Any binder of Cmr5, a CRISPR type III-B/RAMP module-associated protein from Caldicoprobacter faecalis, faces a chemical trade-off. The largely helical site considered here mixes nonpolar side chains, which gain from burial, with charged ones, which give up water only at a cost.

Target sequence: MYSSLESIINDVAFKIVERGVLADKGEIDNFLGVLSGDGVYAMWVYAKSKGKDEKLMNELKPVLQRIVPDKFRDGNDYESFFKEIAEDLPTLLFVKDILERILTYARYHAKAMEGSR

Starting nanobody (VHH): QVKLEESGGGLVQAGGSLRLSCAASERSFSIYYMAWFRQAPGAEREFVAVINQDGTRTYYADSVKGRFTISRDNAKVTVYLQMNNLKREDTAVYFCAVIILRETEDQIKLKIYWGQGTQVTVSS

Predicted complex (target, then binder):
């Protein structure tokens, strides 16, 4: 029996690659680097600087709604969300870990697609 | 229902070292994170370090990077904090925390359990 969290993580990671939200392994590595080194808010700002914030957040929305339903609302006020979780360190670290896992799996999917036809 | 027993605190001179330990009664792999926080008198509790379930991912507050090392022993359900090159500003009550992931049909929720705290005092 699969964990619902693991299933959601795998599905989101696949869709990020399948739908071309992040173009390739190199771009995913850049996002992972920002996330791991500078945190969740920094990664969102980075996505915004690349014009990818809306598409990326649309894919992340189902996982965020499930893991932080009390703080992630059905609006598109992402800046307020990221500022809110920054004040709750356990939640911030949980979100960071889940996002790192999503990008890690996306990296694997992207690498596999680069090696296939 | 998780009980946490912290040990290893005490008085130490600046530049010295201490090793904190925290044993949890929970024996389940459902403990997602083990962490250390600290609270100086009159201050808010602040994050120190965290380690994930298999020990492959750690994260540290900037103020302790390079000086503190978190580790865990899953067989003993115990987390450690090795504190080197201690400074006066490290003086605080140190709290162990375990973060358990609880899944429901439609949500995944964090549950955090806190220890009682152990005093670390760094003298000049």
């Amino acid at each position: 029996m699969y964990s619902s969290l693991e299933s959601i993580i795998n599905d989101v990671a696949f869709k990020i690659v399948e739908r071309g939200v992040l173009a390739d392994k190199g771009e995913i590595d850049n996002f992972l680097g920002v996330l791991s080194g500078d945190g969740v808010y920094a990664m969102w700002v980075y996505a915004k600087s690349k014009g990818k914030d809306e598409k990326l957040m649309n894919e992340l929305k189902p996982v965020l709604q499930r893991i932080v339903p009390d703080k992630f609302r059905d609006g598109n006020d992402y800046e307020s969300f990221f500022k809110e979780i920054a004040e709750d360190l356990p939640t911030l670290l949980f979100v960071k870990d889940i996002l790192e896992r999503i990008l890690t799996y996306a990296r694997y999917h992207a690498k596999a697609m680069e090696g296939s036809r | 229902q998780v009980k946490l027993e912290e040990s290893g605190g005490g008085l130490v001179q600046a530049g010295g070292s201490l090793r904190l330990s925290c044993a949890a009664s929970e024996r389940s792999f459902s403990i997602y994170y083990m962490a250390w926080f600290r609270q100086a008198p009159g201050a808010e509790r602040e994050f120190v370090a965290v380690i994930n379930q298999d020990g492959t991912r750690t994260y540290y507050a900037d103020s302790v990077k390079g000086r503190f090392t978190i580790s865990r022993d899953n067989a003993k359900v115990t987390v450690y904090l090795q504190m080197n090159n201690l400074k006066r500003e490290d003086t605080a009550v140190y709290f162990c925390a375990v973060i358990i992931l609880r899944e429901t049909e439609d949500q995944i929720k964090l549950k955090i359990y806190w220890g009682q705290g152990t005093q670390v005092t760094v003298s000049s």

All structures were modelled, and every outcome came from comparing computed interfaces rather than from measurement. Residues are numbered sequentially along each chain, not by an antibody scheme. The starting design had no reliable placement on the target.

## Candidate 1: R57→G, T104→S, L110→M

In predicted binding, R57→G in CDR2 with T104→S and L110→M in CDR3 made the binder inferior to the starting design. Neither design had a dependable pose, so contacts could not explain the loss.

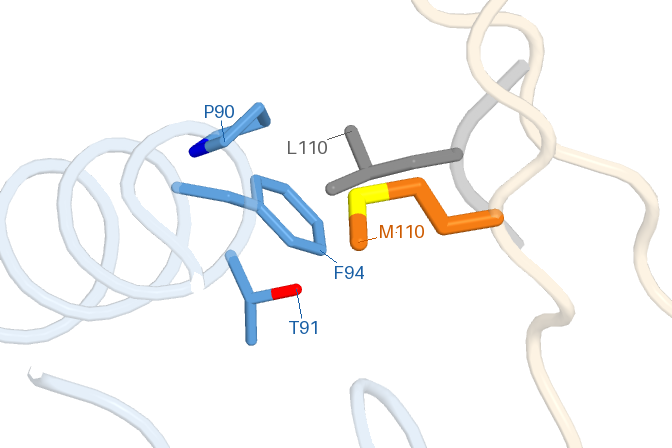
L110→M near target P90, T91 and F94, with the old side chain gray, the new one orange and target residues blue. These views use one predicted model apiece and draw its polar contacts as dashes; some don't hold up in repeat predictions, and the text doesn't count them.

## Candidate 2: I108→L

With I108→L in CDR3, interaction was predicted to be disfavored. The change only moved a branch along the side chain, and the uncertain placement left its cost unexplained.

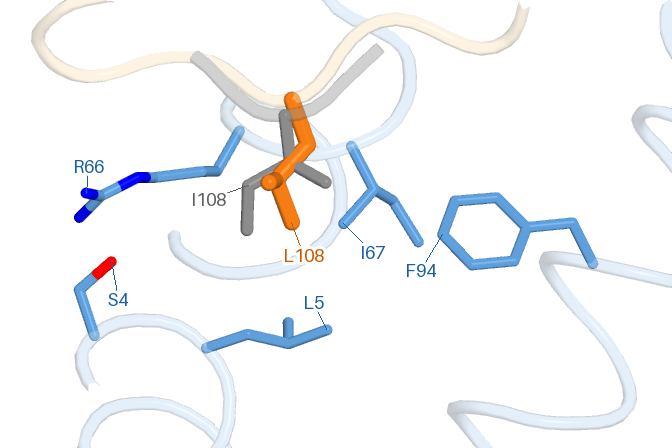
I108→L near target L5, R66, I67 and F94.

## Candidate 3: Y33→W, R57→Y, T104→E

Together, Y33→W, R57→Y and T104→E disfavored complex formation in the model. They enlarged a CDR1 ring and made the binder more negative, but the pose stayed unresolved and no single change could be blamed.

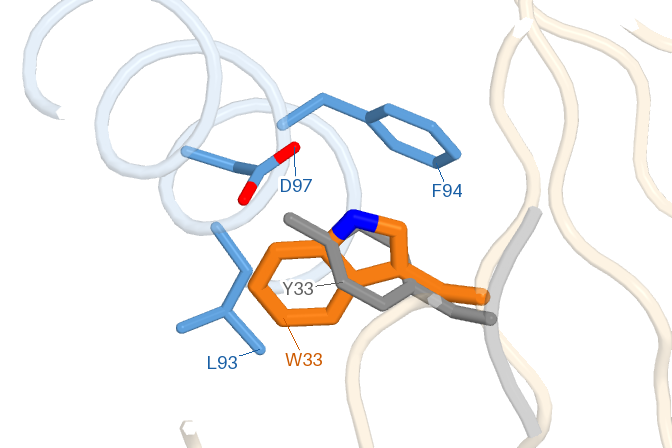
Y33→W near target L93, F94 and D97.

## Candidate 4: I112→L

I112→L in CDR3 left predicted binding on par with the starting design, which was retained. Exchanging these aliphatic isomers did not settle the binder's placement.

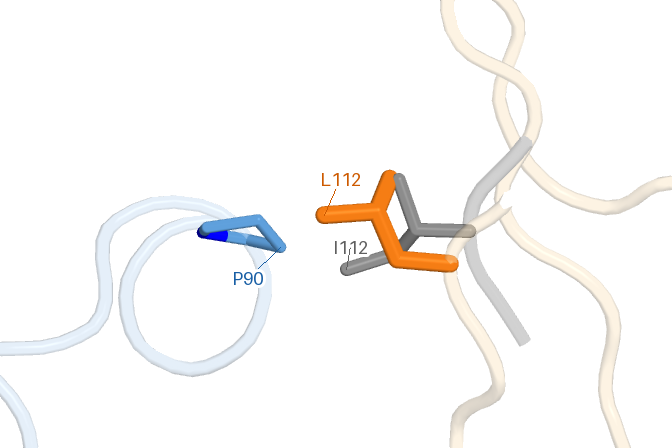
I112→L near target P90.

## Candidate 5: Y32→H

Under Y32→H in CDR1, interaction was expected to be disfavored. A smaller, more polar ring replaced the phenol, but there were no trustworthy contacts to interpret.

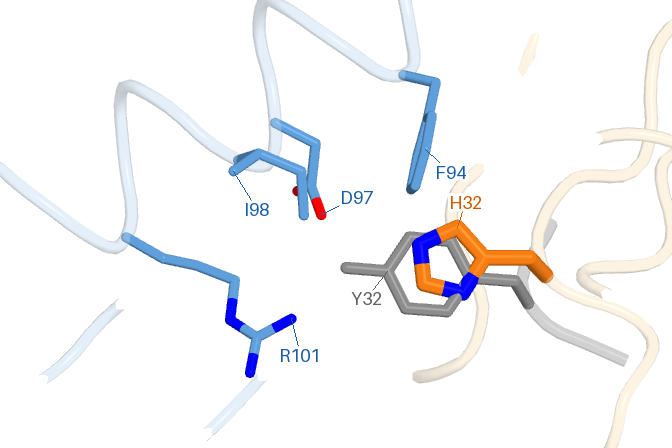
Y32→H near target F94, D97, I98 and R101.

## Candidate 6: Y32→K

Y32→K was predicted to disfavor complex formation, again without a defined pose. Since both histidine and lysine fell short, tyrosine's broader aromatic surface may have been useful here.

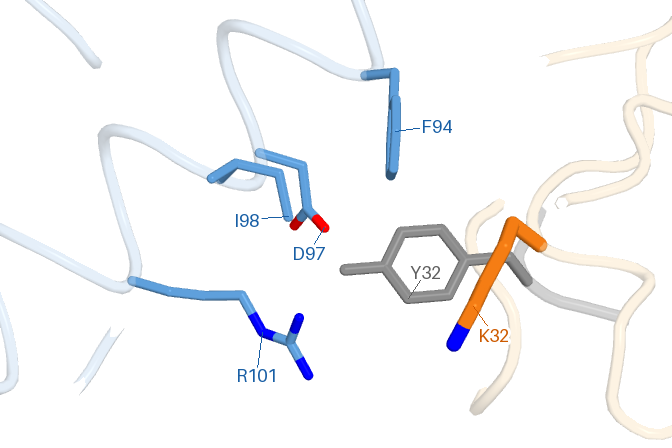
Y32→K near target F94, D97, I98 and R101.

## Candidate 7: I112→Y

I112→Y made the binder superior in predicted binding, and it became the best design so far. A credible pose emerged, with binder Y112 resting against target P90. Aromatic faces associate well with proline rings, which may explain why tyrosine helped where leucine had not.

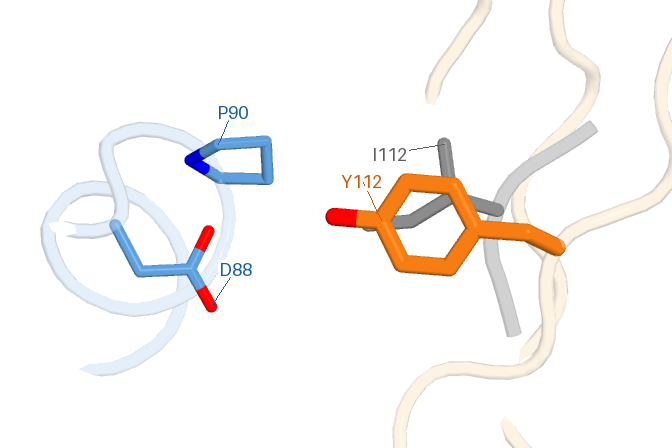
I112→Y near target D88 and P90.

## Candidate 8: I99→V, L110→S, Y112→R

With I99→V, L110→S and Y112→R, modelled interaction was strongly disfavored. All three original CDR3 residues had touched target P90, and binder L110 had also reached target F94. The variant lost its defined pose, plausibly because smaller or more polar side chains left that nonpolar patch poorly covered.

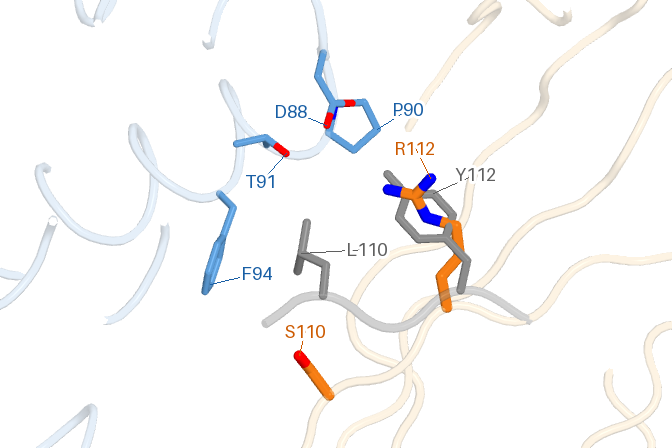
L110→S and Y112→R, laid onto the earlier design's pose, near target D88, P90, T91 and F94.

## Candidate 9: L101→P

L101→P in CDR3 favored predicted complex formation and was carried forward. Like leucine, proline lay against target F94, but contacts shifted elsewhere. Binder R57, Y59 and I108 gained contact with target L93, L92 and I67, respectively. Binder Y32 left target F94, and binder Y33 lost its hydrogen bonds to the backbone of target L93 and F94. Proline's restricted backbone may have reshaped the loop and reseated the binder.

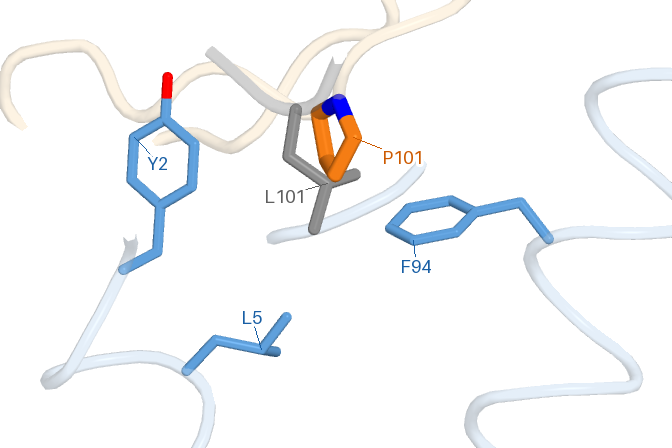
L101→P near target Y2, L5 and F94.

## Candidate 10: N52→P, Y59→H, L110→Y

In computed binding, N52→P, Y59→H and L110→Y made the binder far inferior to the best design so far. In CDR2, N52 had touched target L93, while Y59 had covered target L89, L92 and L93. Binder L110 had met target T91 and F94. No reliable pose survived. A constrained backbone, a more polar ring among leucines or extra bulk at position 110 could each have contributed.

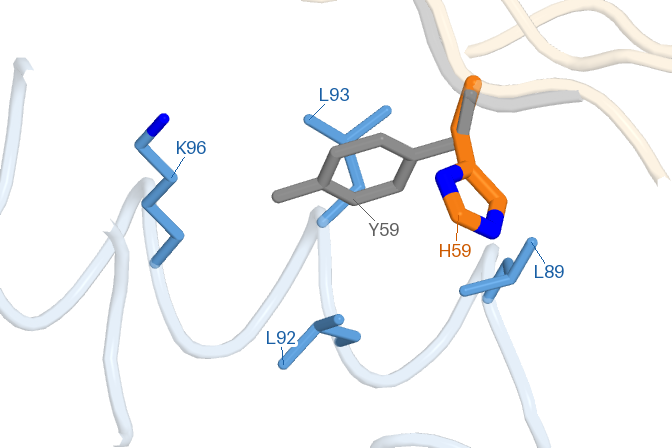
Y59→H, laid onto the earlier design's pose, near target L89, L92, L93 and K96.

## Candidate 11: L110→W

Under L110→W alone, interaction was predicted to be strongly disfavored. Leucine had fitted against target T91 and F94, whereas the tryptophan variant could not be placed with confidence. Hydrophobicity was apparently insufficient, and the rigid indole was probably too large.

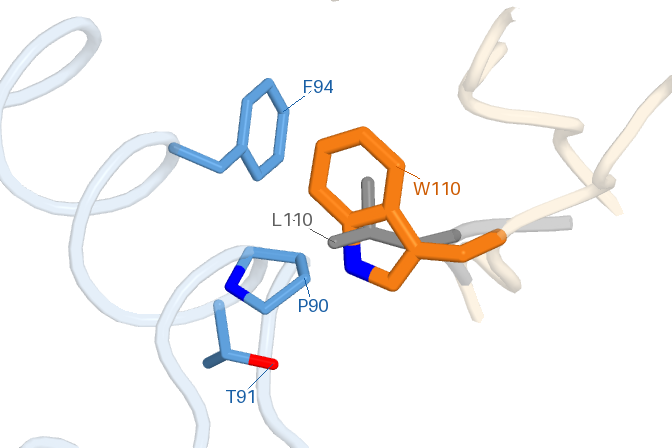
L110→W near target P90, T91 and F94.

## Candidate 12: I108→F

I108→F greatly disfavored modelled complex formation. Phenylalanine kept the contacts with target L5 and R66, including the main-chain hydrogen bond to R66, but lost those with target I67 and F94. In this loop, the ring seemingly could not settle where isoleucine had.

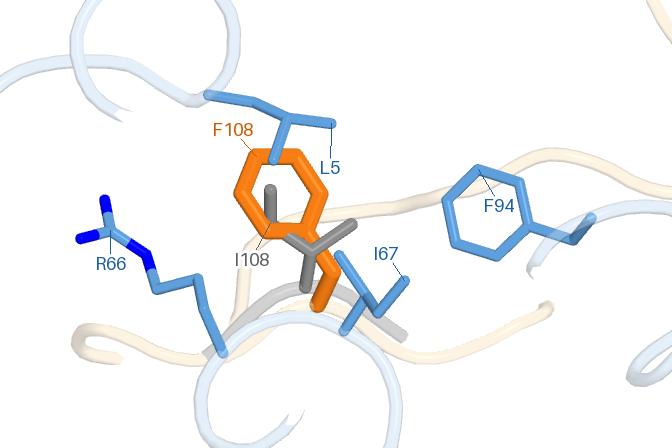
I108→F near target L5, R66, I67 and F94.

## Candidate 13: R57→S

R57→S made predicted binding superior to that of the best design so far, and was kept. Arginine had leaned on target L93 and K96 and formed a salt bridge with target E100, but had also held its positive charge near K96. Serine only grazed L93 and K96, and binder Y33 lost contact with L93. Relief of repulsion may have outweighed these losses. Glycine and tyrosine had removed the charge too, but alongside other changes and before any pose was established.

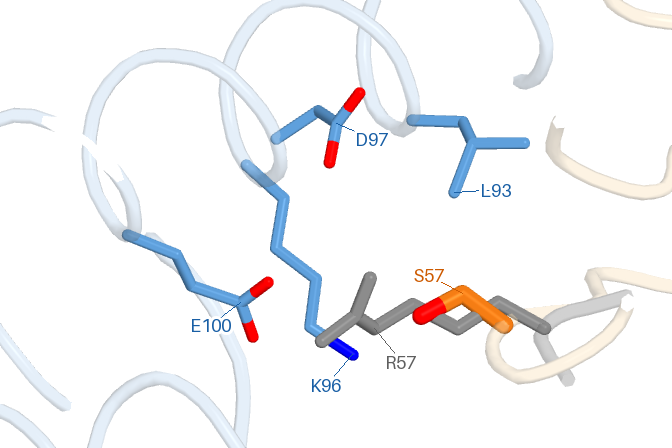
R57→S near target L93, K96, D97 and E100.

## Candidate 14: D106→E, Q107→G, I108→Y

With D106→E, Q107→G and I108→Y, interaction was predicted to be favored, and all three were kept. Binder position 106 traded a glancing contact with target R66 for one with P69. Glutamine had rested on target P69, whereas glycine merely brushed P69 and R66. Binder Y108 preserved isoleucine's contacts with target L5, R66, I67 and F94 and the main-chain hydrogen bond, while binder Y33 regained target L93. Glycine's flexibility may have let tyrosine fit where phenylalanine had not, although no change was tested alone.

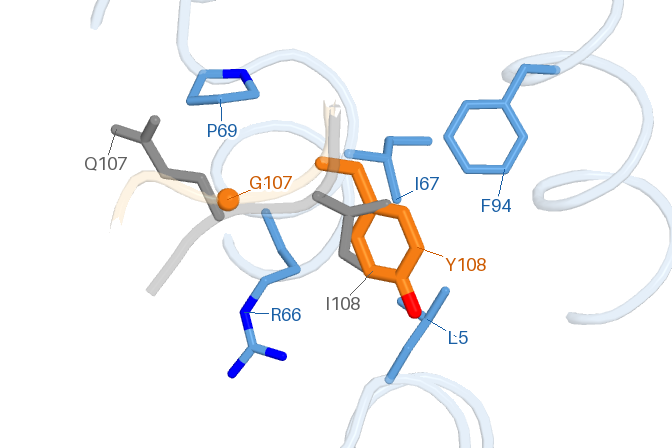
I108→Y and Q107→G near target L5, R66, I67, P69 and F94.

## Candidate 15: E106→N

E106→N left predicted complex formation essentially unaffected and was not adopted. Both side chains only skimmed target P69, suggesting that charge mattered little there.

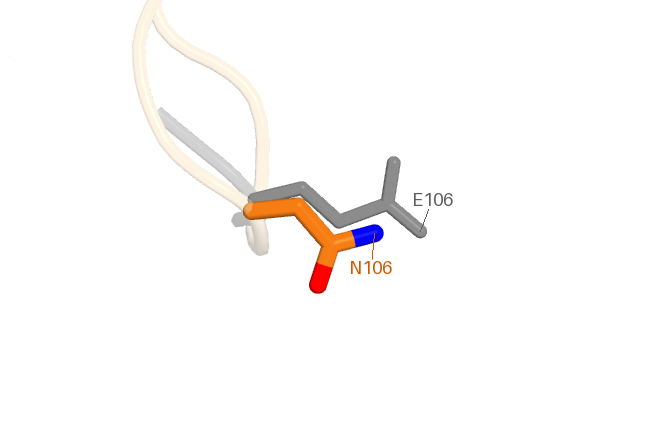
E106→N, with no target residue close enough to be drawn.

## Candidate 16: T56→S

T56→S in CDR2 left expected binding on par with the best design so far, so threonine stayed. Neither residue made lasting contact with the target.

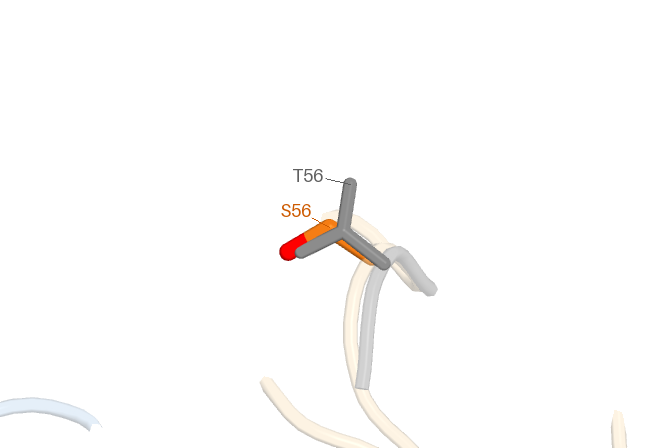
T56→S, with no target residue close enough to be drawn.

## What the target asked of a binder

The overall best was candidate 14, carrying R57→S, L101→P, D106→E, Q107→G, I108→Y and I112→Y. Its predicted binding was far better than the starting design's, and its interface was modelled with confidence.

Final sequence: QVKLEESGGGLVQAGGSLRLSCAASERSFSIYYMAWFRQAPGAEREFVAVINQDGTSTYYADSVKGRFTISRDNAKVTVYLQMNNLKREDTAVYFCAVIIPRETEEGYKLKYYWGQGTQVTVSS

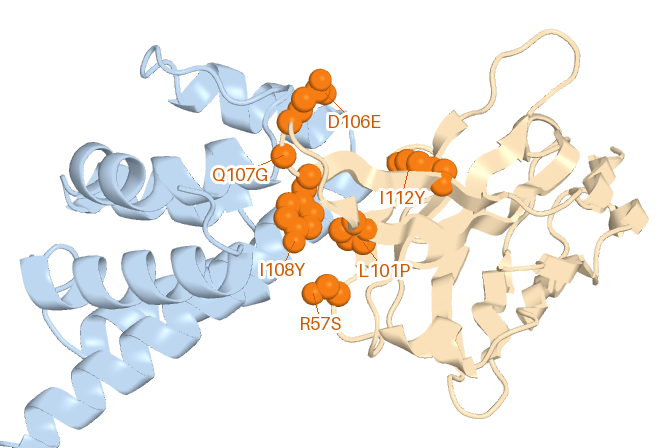
The final complex, with the target pale blue, the binder pale orange and side chains that differ from the start as orange spheres.

The predictions favored closely fitted nonpolar cover over target L89 to F94. Framework F47 met target L89 and P90. From CDR2, V50 and N52 touched target L93, and aromatic Y59 spanned target L89, L92 and L93. From CDR3, I99 met target P90, P101 met F94, and L110 covered P90, T91 and F94. Proline was preferred to leucine at binder position 101, and leucine to tryptophan at 110. Tyrosine at 112 first established a pose, although it was not among the final contacts. Binder Y108, beside a glycine, linked target F94 to L5, R66 and I67.

Polar partners completed the modelled interface. Binder Y33 hydrogen-bonded to target D97, and the small, neutral S57 did so to target K96 in the final model. Binder E103 formed a hydrogen bond with target Y2 and a salt bridge with target R66. Binder positions 56 and 106 tolerated modest polar substitutions.

The predictions argued against arginine beside target K96, a bulky ring at binder position 110, histidine or lysine at 32, and a residue at 108 that lost touch with target I67 and F94. Less directly, the combined changes warned against shrinking the side chains over target P90 and the neighboring leucines, or making them more polar.